Side-chain swaps in a nanobody designed against CyaY

The target is the iron-sulfur cluster assembly protein CyaY from Colwellia psychrerythraea: MNDSQYNLIAEALLLAIEEAIEDSGVDIDYEGVGGLLTLTFKNNSKVIINKQAPLHEIWVATKFNGHHFVLNNDSWTDKRSGEEFWQFLSNAVSTQAETELTLSAQ

The starting binder is a 118-residue nanobody: EVQLVESGGGVVQPGRSLRLSCAASGFTISDDYQHWVRQAPGKGLEWIGNIEPDGDIYYNPSLKSLVTISRDDSTNTLYLQMNSLRAEDTAIYYCARWAIGGDPGIYWGKGTLVTVSS

Structure prediction before any mutation:
């Protein structure tokens, strides 16, 4: 995967996250600037998702820990746990939003 | 009030080493994600590396052999050690904080200029 391919795939993921947040109907604010997407919850906590372009990764900073996702066979997976991105994000967002959510790429 | 103040920049000869500091105030540096980023003249931002709350450190692969990131929790200070400096390492160096919990947001220092020149 070259840098241009990574950028297209990663930007598509960031856009999909925004669309999933909008579709959820839950009061979560989002702001995207320069490959960095910030989710802000009602309790004022954040989740920060950024392109880590030198590594061809997607990084997620949560209230609890950082998570580093790599693209494997068209799926983003956590380098340490192997957890699929959307399952991870659904759990993290549900925790910080204090309500159960399921987020997916639609 | 949250502040990040970089220091230690200046003019240095090629082949020398330099340590930059980022003094943090208004938050505990080990609670959040701390990054070093640089910008060479006429170029975009280049991520150098970070240290996470659990103490894990990650580097840009192209810079990994030249830099070391550390954190001193007792002085609430982030460090960037740079070795074998070259002219292409001339840049403004920034520390940045990804704050998730208390006083959340993305915070940048004002930067410190490093000039590598004979």
């Amino acid at each position: 995967m070259n840098d241009s391919q990574y950028n297209l795939i990663a930007e598509a993921l960031l856009l999909a996250i925004e669309e999933a947040i909008e579709d959820s109907g839950v009061d979560i604010d989002y702001e995207g600037v320069g490959g960095l997407l910030t989710l802000t919850f009602k309790n004022n906590s954040k989740v920060i998702i950024n392109k880590q372009a030198p590594l061809h990764e997607i990084w997620v900073a949560t209230k609890f820990n950082g998570h580093h996702f790599v693209l494997n066979n068209d799926s983003w997976t956590d380098k340490r746990s192997g957890e699929e991105f959307w399952q991870f994000l659904s759990n993290a967002v549900s925790t910080q939003a204090e309500t159960e959510l399921t987020l997916s790429a639609q | 009030e949250v502040q990040l103040v970089e220091s230690g920049g200046g003019v240095v000869q090629p082949g020398r080493s330099l340590r930059l500091s980022c003094a943090a105030s208004g938050f505990t540096i080990s609670d959040d994600y701390q990054h070093w980023v640089r910008q060479a003249p006429g170029k975009g931002l280049e991520w150098i590396g970070n240290i996470e709350p659990d103490g894990d450190i990650y580097y840009n692969p192209s810079l990994k052999s030249l830099v070391t990131i550390s954190r001193d929790d007792s002085t609430n200070t982030l460090y960037l050690q740079m070795n074998s400096l070259r002219a292409e390492d001339t840049a403004i160096y920034y520390c940045a904080r990804w704050a998730i919990g208390g006083d959340p947001g993305i915070y940048w220092g004002k930067g410190t200029l490093v000039t590598v020149s004979s």

Structures and binding effects are all computed, and none is measured. Residues are numbered sequentially along each chain, not by an antibody scheme.

The site lies mainly on the target's strands. The binder's CDR3 covers target L36, K46, I48 and A61 through K63, CDR1 meets A61, T62, N65 and G66, and CDR2 faces W59 and H68. The framework reaches the target's helical P54 and L55. Each step makes one swap in the current lead, initially the starting binder.

Step 1 assesses I100->V, and its predicted binding is stronger than that of the start. Both CDR3 residues form a backbone hydrogen bond with target K46 and rest against K46, I48, A61, T62 and K63. Valine is one carbon smaller and may fit more easily, but the contacts do not explain the gain. This variant becomes the current lead.

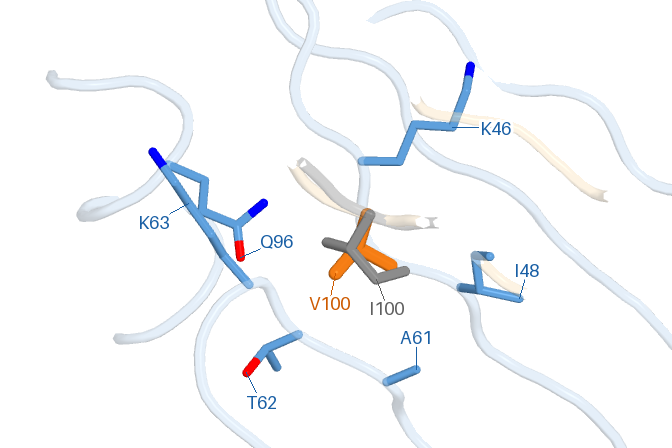
I100->V, with the old side chain gray, the new one orange, and target residues including K46, I48 and A61 blue. Only one of the repeated predictions is pictured each time, with dashes for its possible hydrogen bonds; some don't hold up in repeat predictions, and the text doesn't count them.

Judged against the current lead, Y33->F in step 2 has a modelled hold that is neither firmer nor looser. The CDR1 ring still lies on target A61, N65 and G66, but without the hydroxyl its hydrogen bonds to the backbone of T62, N65 and G66 disappear. New links from binder E52 and Y58 to target R80 may compensate. Y33 stays.

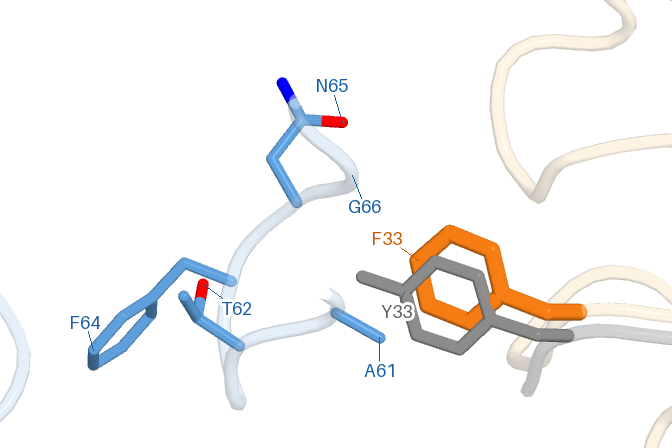
Y33->F beside target A61, T62, N65 and G66.

For D56->E in step 3, the prediction is likely no change. The CDR2 aspartate forms a salt bridge with target R80, whereas the longer glutamate only grazes it. That bridge appears dispensable, and the swap is not adopted.

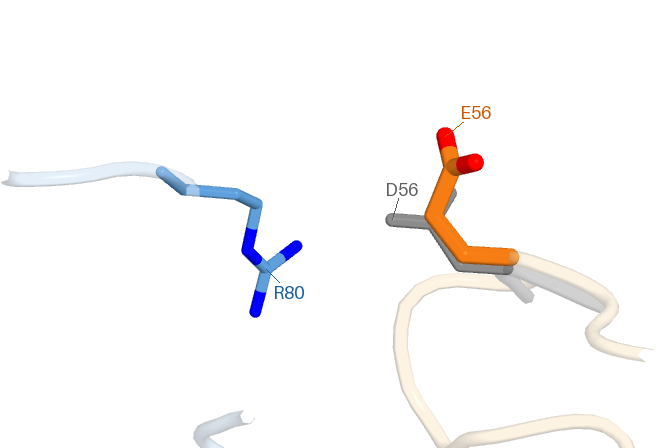
D56->E beside target R80.

Step 4 is Y58->M, with computed binding diminished. The CDR2 tyrosine lies against target W59 and H68, while methionine meets L55 and W59. The binder shifts, and its Y33 loses target A61 and the hydrogen bonds to T62 and N65. Y58 is retained.

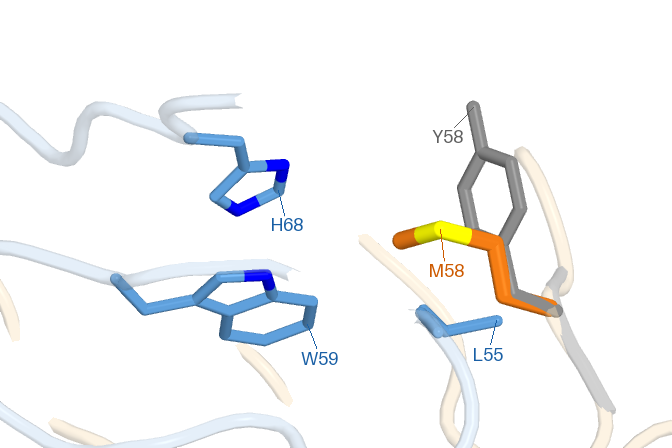
Y58->M near target L55, W59 and H68, with the old binder laid onto the new pose.

In step 5, the affinity of Y33->S is estimated to be lower than that of the current lead. Serine only brushes target W59, and as the binder moves, its E52 loses the hydrogen bond to target H68. Since phenylalanine is tolerated here, the ring probably matters more than a hydroxyl.

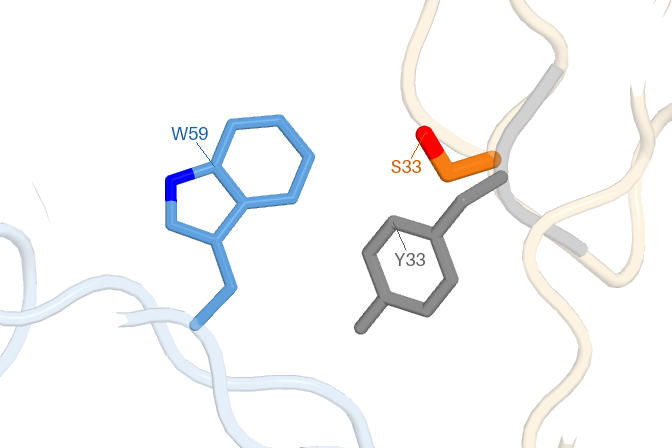
Y33->S near target W59, with the old binder overlaid on the new pose.

Step 6, G105->D, is predicted to be strongly affinity-reducing. The CDR3 glycine makes only glancing contact with target K46, and the aspartate variant cannot be placed reliably. The loop may need glycine's small size or backbone freedom, though no dependable contacts are available to show this.

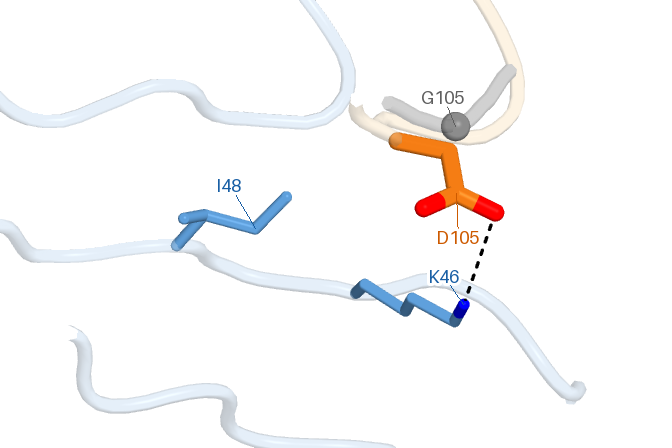
G105->D near target K46 and I48, with the old binder overlaid on the new pose.

Step 7 examines Y58->Q, whose predicted binding is far weaker than that of the current lead. Glutamine touches target L55 but gives up W59 and H68, and the binder again shifts, breaking the hydrogen bonds from its Y33 to target T62 and N65. A flexible polar side chain may suit this partly aromatic surface poorly.

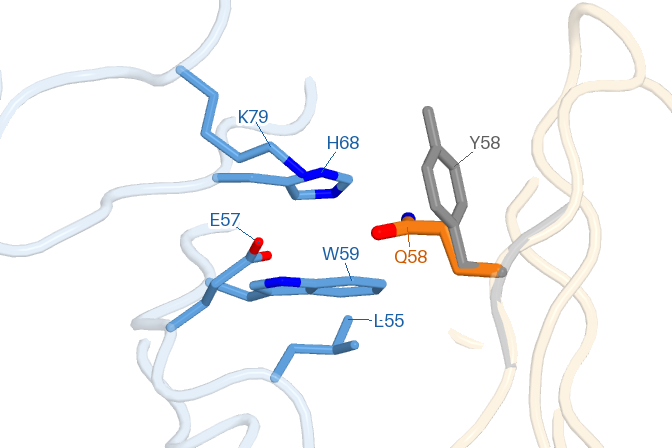
Y58->Q near target L55, W59 and H68, with the old binder overlaid on the new pose.

Against the current lead, E52->Y in step 8 has a far looser predicted hold. The CDR2 glutamate hydrogen-bonds to target H68, whereas the tyrosine variant finds no convincing binding position. A bulky neutral ring plausibly fits badly where the carboxylate sits.

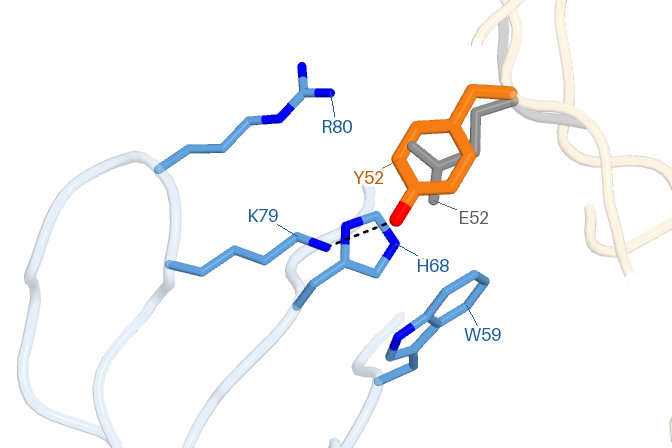
E52->Y near target W59, H68, K79 and R80, with the old binder overlaid on the new pose.

For Y33->H in step 9, worse binding is expected. Histidine keeps target A61, N65 and the hydrogen bond to T62, but loses G66 and the bond to N65. Binder N60 and P61 also leave target P54. The smaller, more polar ring seems to cover this patch less well than tyrosine or phenylalanine.

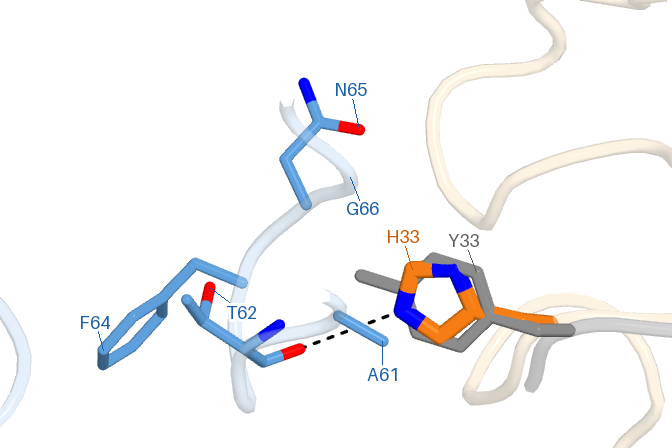
Y33->H beside target A61, T62, N65 and G66.

Step 10 is I106->W, and modelled binding is diminished. The CDR3 isoleucine nestles against target L36 and I48, while tryptophan merely skims target L36 and N50 in a shifted pose. This aliphatic patch apparently accommodates a branched side chain better than a broad ring.

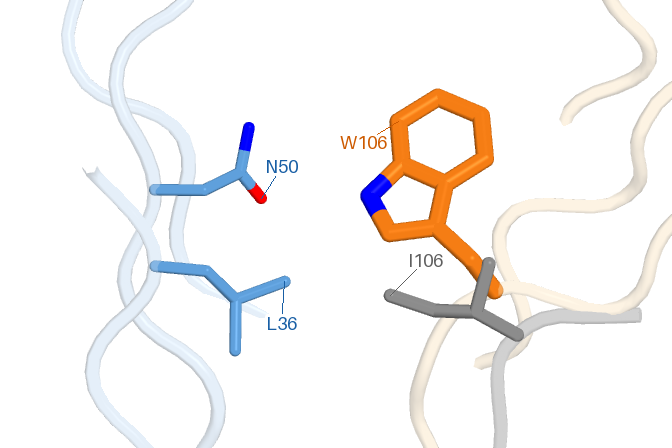
I106->W near target L36 and N50, with the old binder overlaid on the new pose.

The affinity of D54->T, in step 11, is estimated to be far below that of the current lead. The CDR2 aspartate touches and hydrogen-bonds to target N65 and forms a salt bridge with R80. Threonine makes no lasting contact, and the binder moves. Losing both the charge pair and the hydrogen bond is a likely cause.

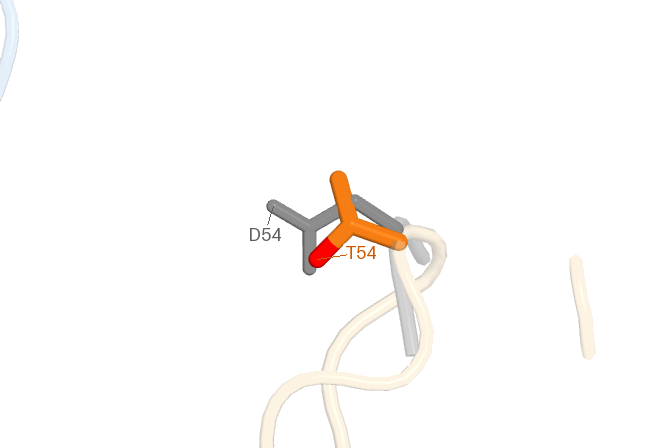
D54->T, with the old binder overlaid on the new pose and no target residue close enough to draw.

Step 12, V100->W, is predicted to be affinity-reducing. Tryptophan loses the backbone hydrogen bond to target K46 and settles on A61, N65 and G66, the patch that binder Y33 occupies in the current lead. Y33 moves toward target W59, H68 and R80. The indole is probably too large for the space that valine or isoleucine fills.

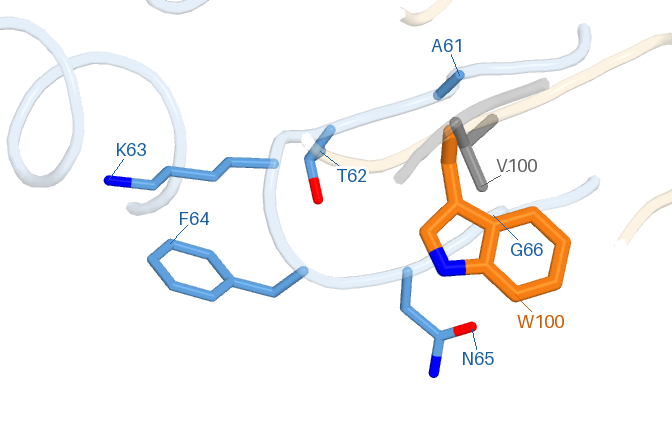
V100->W near target A61, N65 and G66, with the old binder overlaid on the new pose.

Step 13 assesses Y58->P, and its predicted binding is on par with that of the current lead. Proline gives up target W59 and H68 and scarcely reaches L55. The binder shifts much as it does with methionine or glutamine, so neither the lost ring nor the shift alone accounts for their penalties. The contacts do not explain the difference, and Y58 stays.

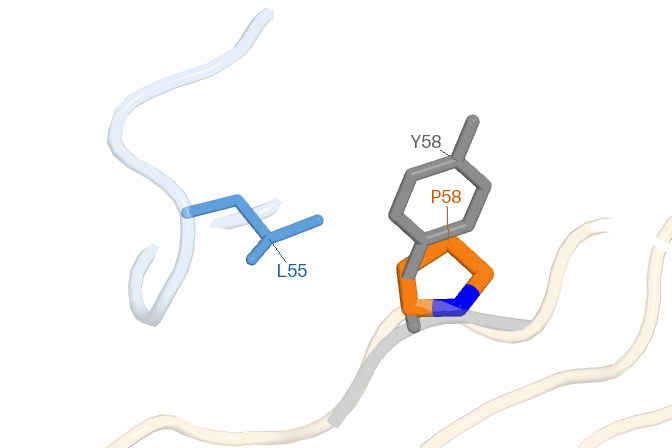
Y58->P near target L55, with the old binder overlaid on the new pose.

Judged against the current lead, P104->V in step 14 has a far firmer modelled hold. The CDR3 proline touches target N44 and K46, whereas valine reaches K46, V47, I48, A61 and T62. The pose changes: binder H35 gains target W59, W47 gains target P54, and E52 pairs with target R80, while Y33 loses target A61 and its bonds to T62 and N65. Wider nonpolar packing across the strands, perhaps helped by a freer backbone, appears to outweigh those losses. The swap joins V100 in the current lead.

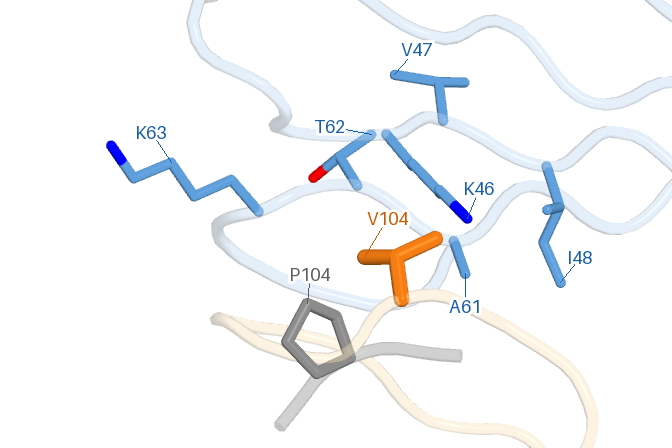
P104->V near target K46, V47, I48, A61 and T62, with the old binder overlaid on the new pose.

Step 15 applies D56->E to this lead, and the prediction is likely no change. Here both acids form the salt bridge with target R80, consistent with their shared charge. New contacts elsewhere, including binder Y58 with target K79, bring no evident benefit. D56 stays.

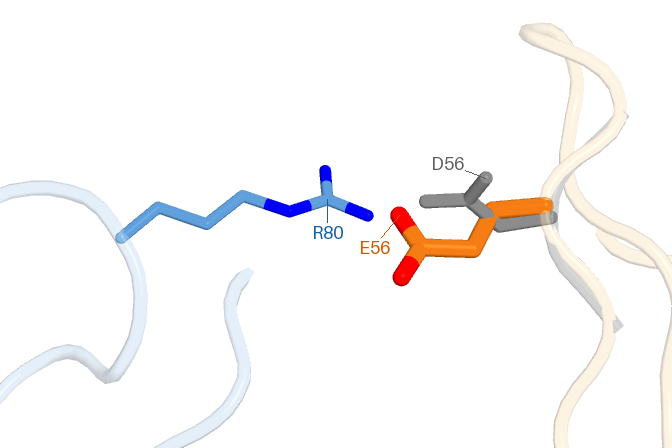
D56->E beside target R80.

Step 16 is G102->D, with computed binding slightly enhanced. The CDR3 glycine has no persistent target contact, while aspartate forms a salt bridge with K63 in a target loop. The gain may be small because water competes for surface charges. The swap is carried forward.

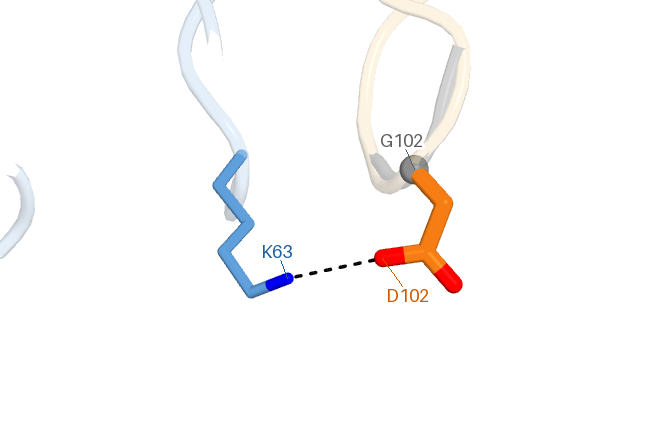
G102->D beside target K63.

In step 17, the affinity of V104->P is estimated to be far lower than that of the current lead. Proline contacts only target S45 and K46, giving up V47, I48, A61 and T62, and binder W98 loses its hydrogen bond to target N50. The reversal supports the inference that valine's reach across the strands matters, and V104 stays.

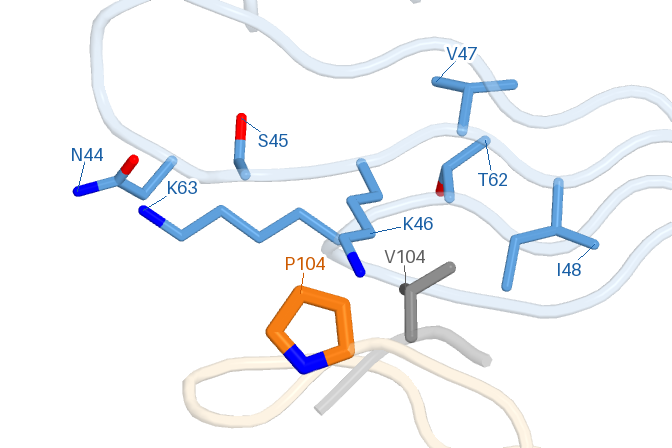
V104->P beside target S45, K46, V47, I48 and T62.

Step 18, Q34->M, is predicted to be affinity-neutral. Neither residue at this CDR1 position engages the target consistently, which probably explains the indifference. Q34 is retained.

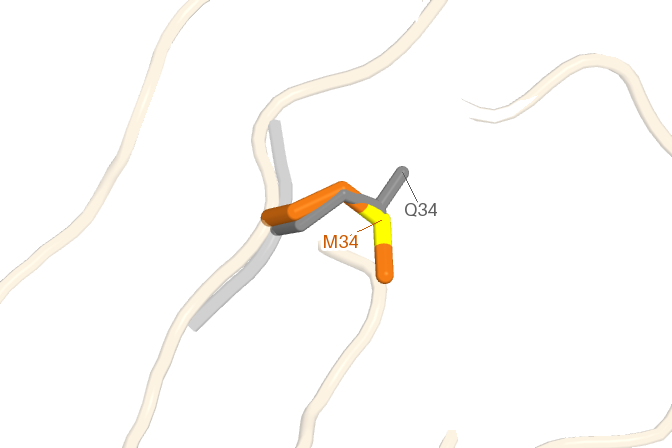
Q34->M, with no target residue close enough to draw.

Step 19 examines W98->Y, whose predicted binding is weaker than that of the current lead. The CDR3 tryptophan spans target I48, W59, V60, A61 and G66 and hydrogen-bonds to target N50. Tyrosine keeps that bond and adds one to the W59 backbone, but lies against only target I48, N50 and A61. The extra bond apparently cannot replace the indole's coverage, so W98 stays.

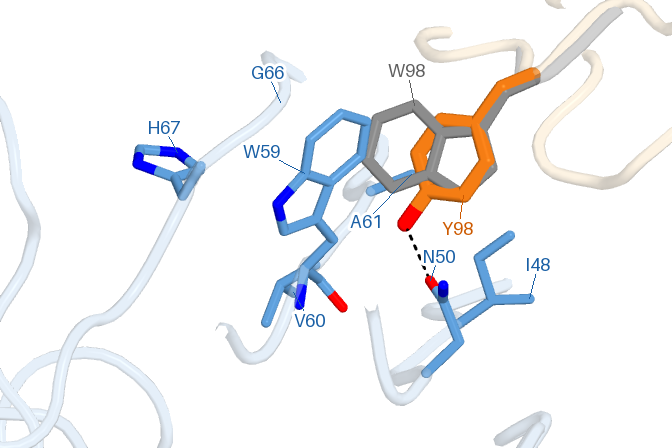
W98->Y beside target I48, N50, W59, V60, A61 and G66.

The best design overall carries I100->V, G102->D and P104->V, has a confidently modelled interface, and is predicted to bind far better than the start: EVQLVESGGGVVQPGRSLRLSCAASGFTISDDYQHWVRQAPGKGLEWIGNIEPDGDIYYNPSLKSLVTISRDDSTNTLYLQMNSLRAEDTAIYYCARWAVGDDVGIYWGKGTLVTVSS

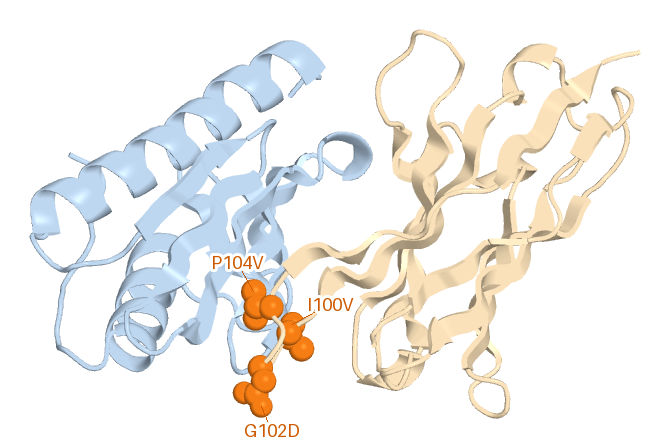
The final complex, with the target pale blue, the binder pale orange and the side chains that differ from the start as orange spheres.

The predictions favor a binder whose CDR3 covers the target strands around I48 and A61, with a broad tryptophan at 98 and compact branched side chains at 100, 104 and 106. Valine at 104 gives the largest gain, and aspartate at 102 adds a little opposite target K63. Binder H35 and framework residues W47, N60 and P61 complete the surface against target P54, L55 and W59. In the pose preceding P104->V, the predictions also favor tyrosine or phenylalanine at 33, glutamate at 52 facing target H68, aspartate at 54 facing target N65 and R80, and glycine at 105.

Binder position 56 accepts either acid, 34 accepts glutamine or methionine, and 58 accepts tyrosine or proline. The predictions weigh against tryptophan at 100 or 106, tyrosine at 98, serine or histidine at 33 and methionine at 58, and most heavily against tyrosine at 52, threonine at 54, glutamine at 58, proline at 104 and aspartate at 105.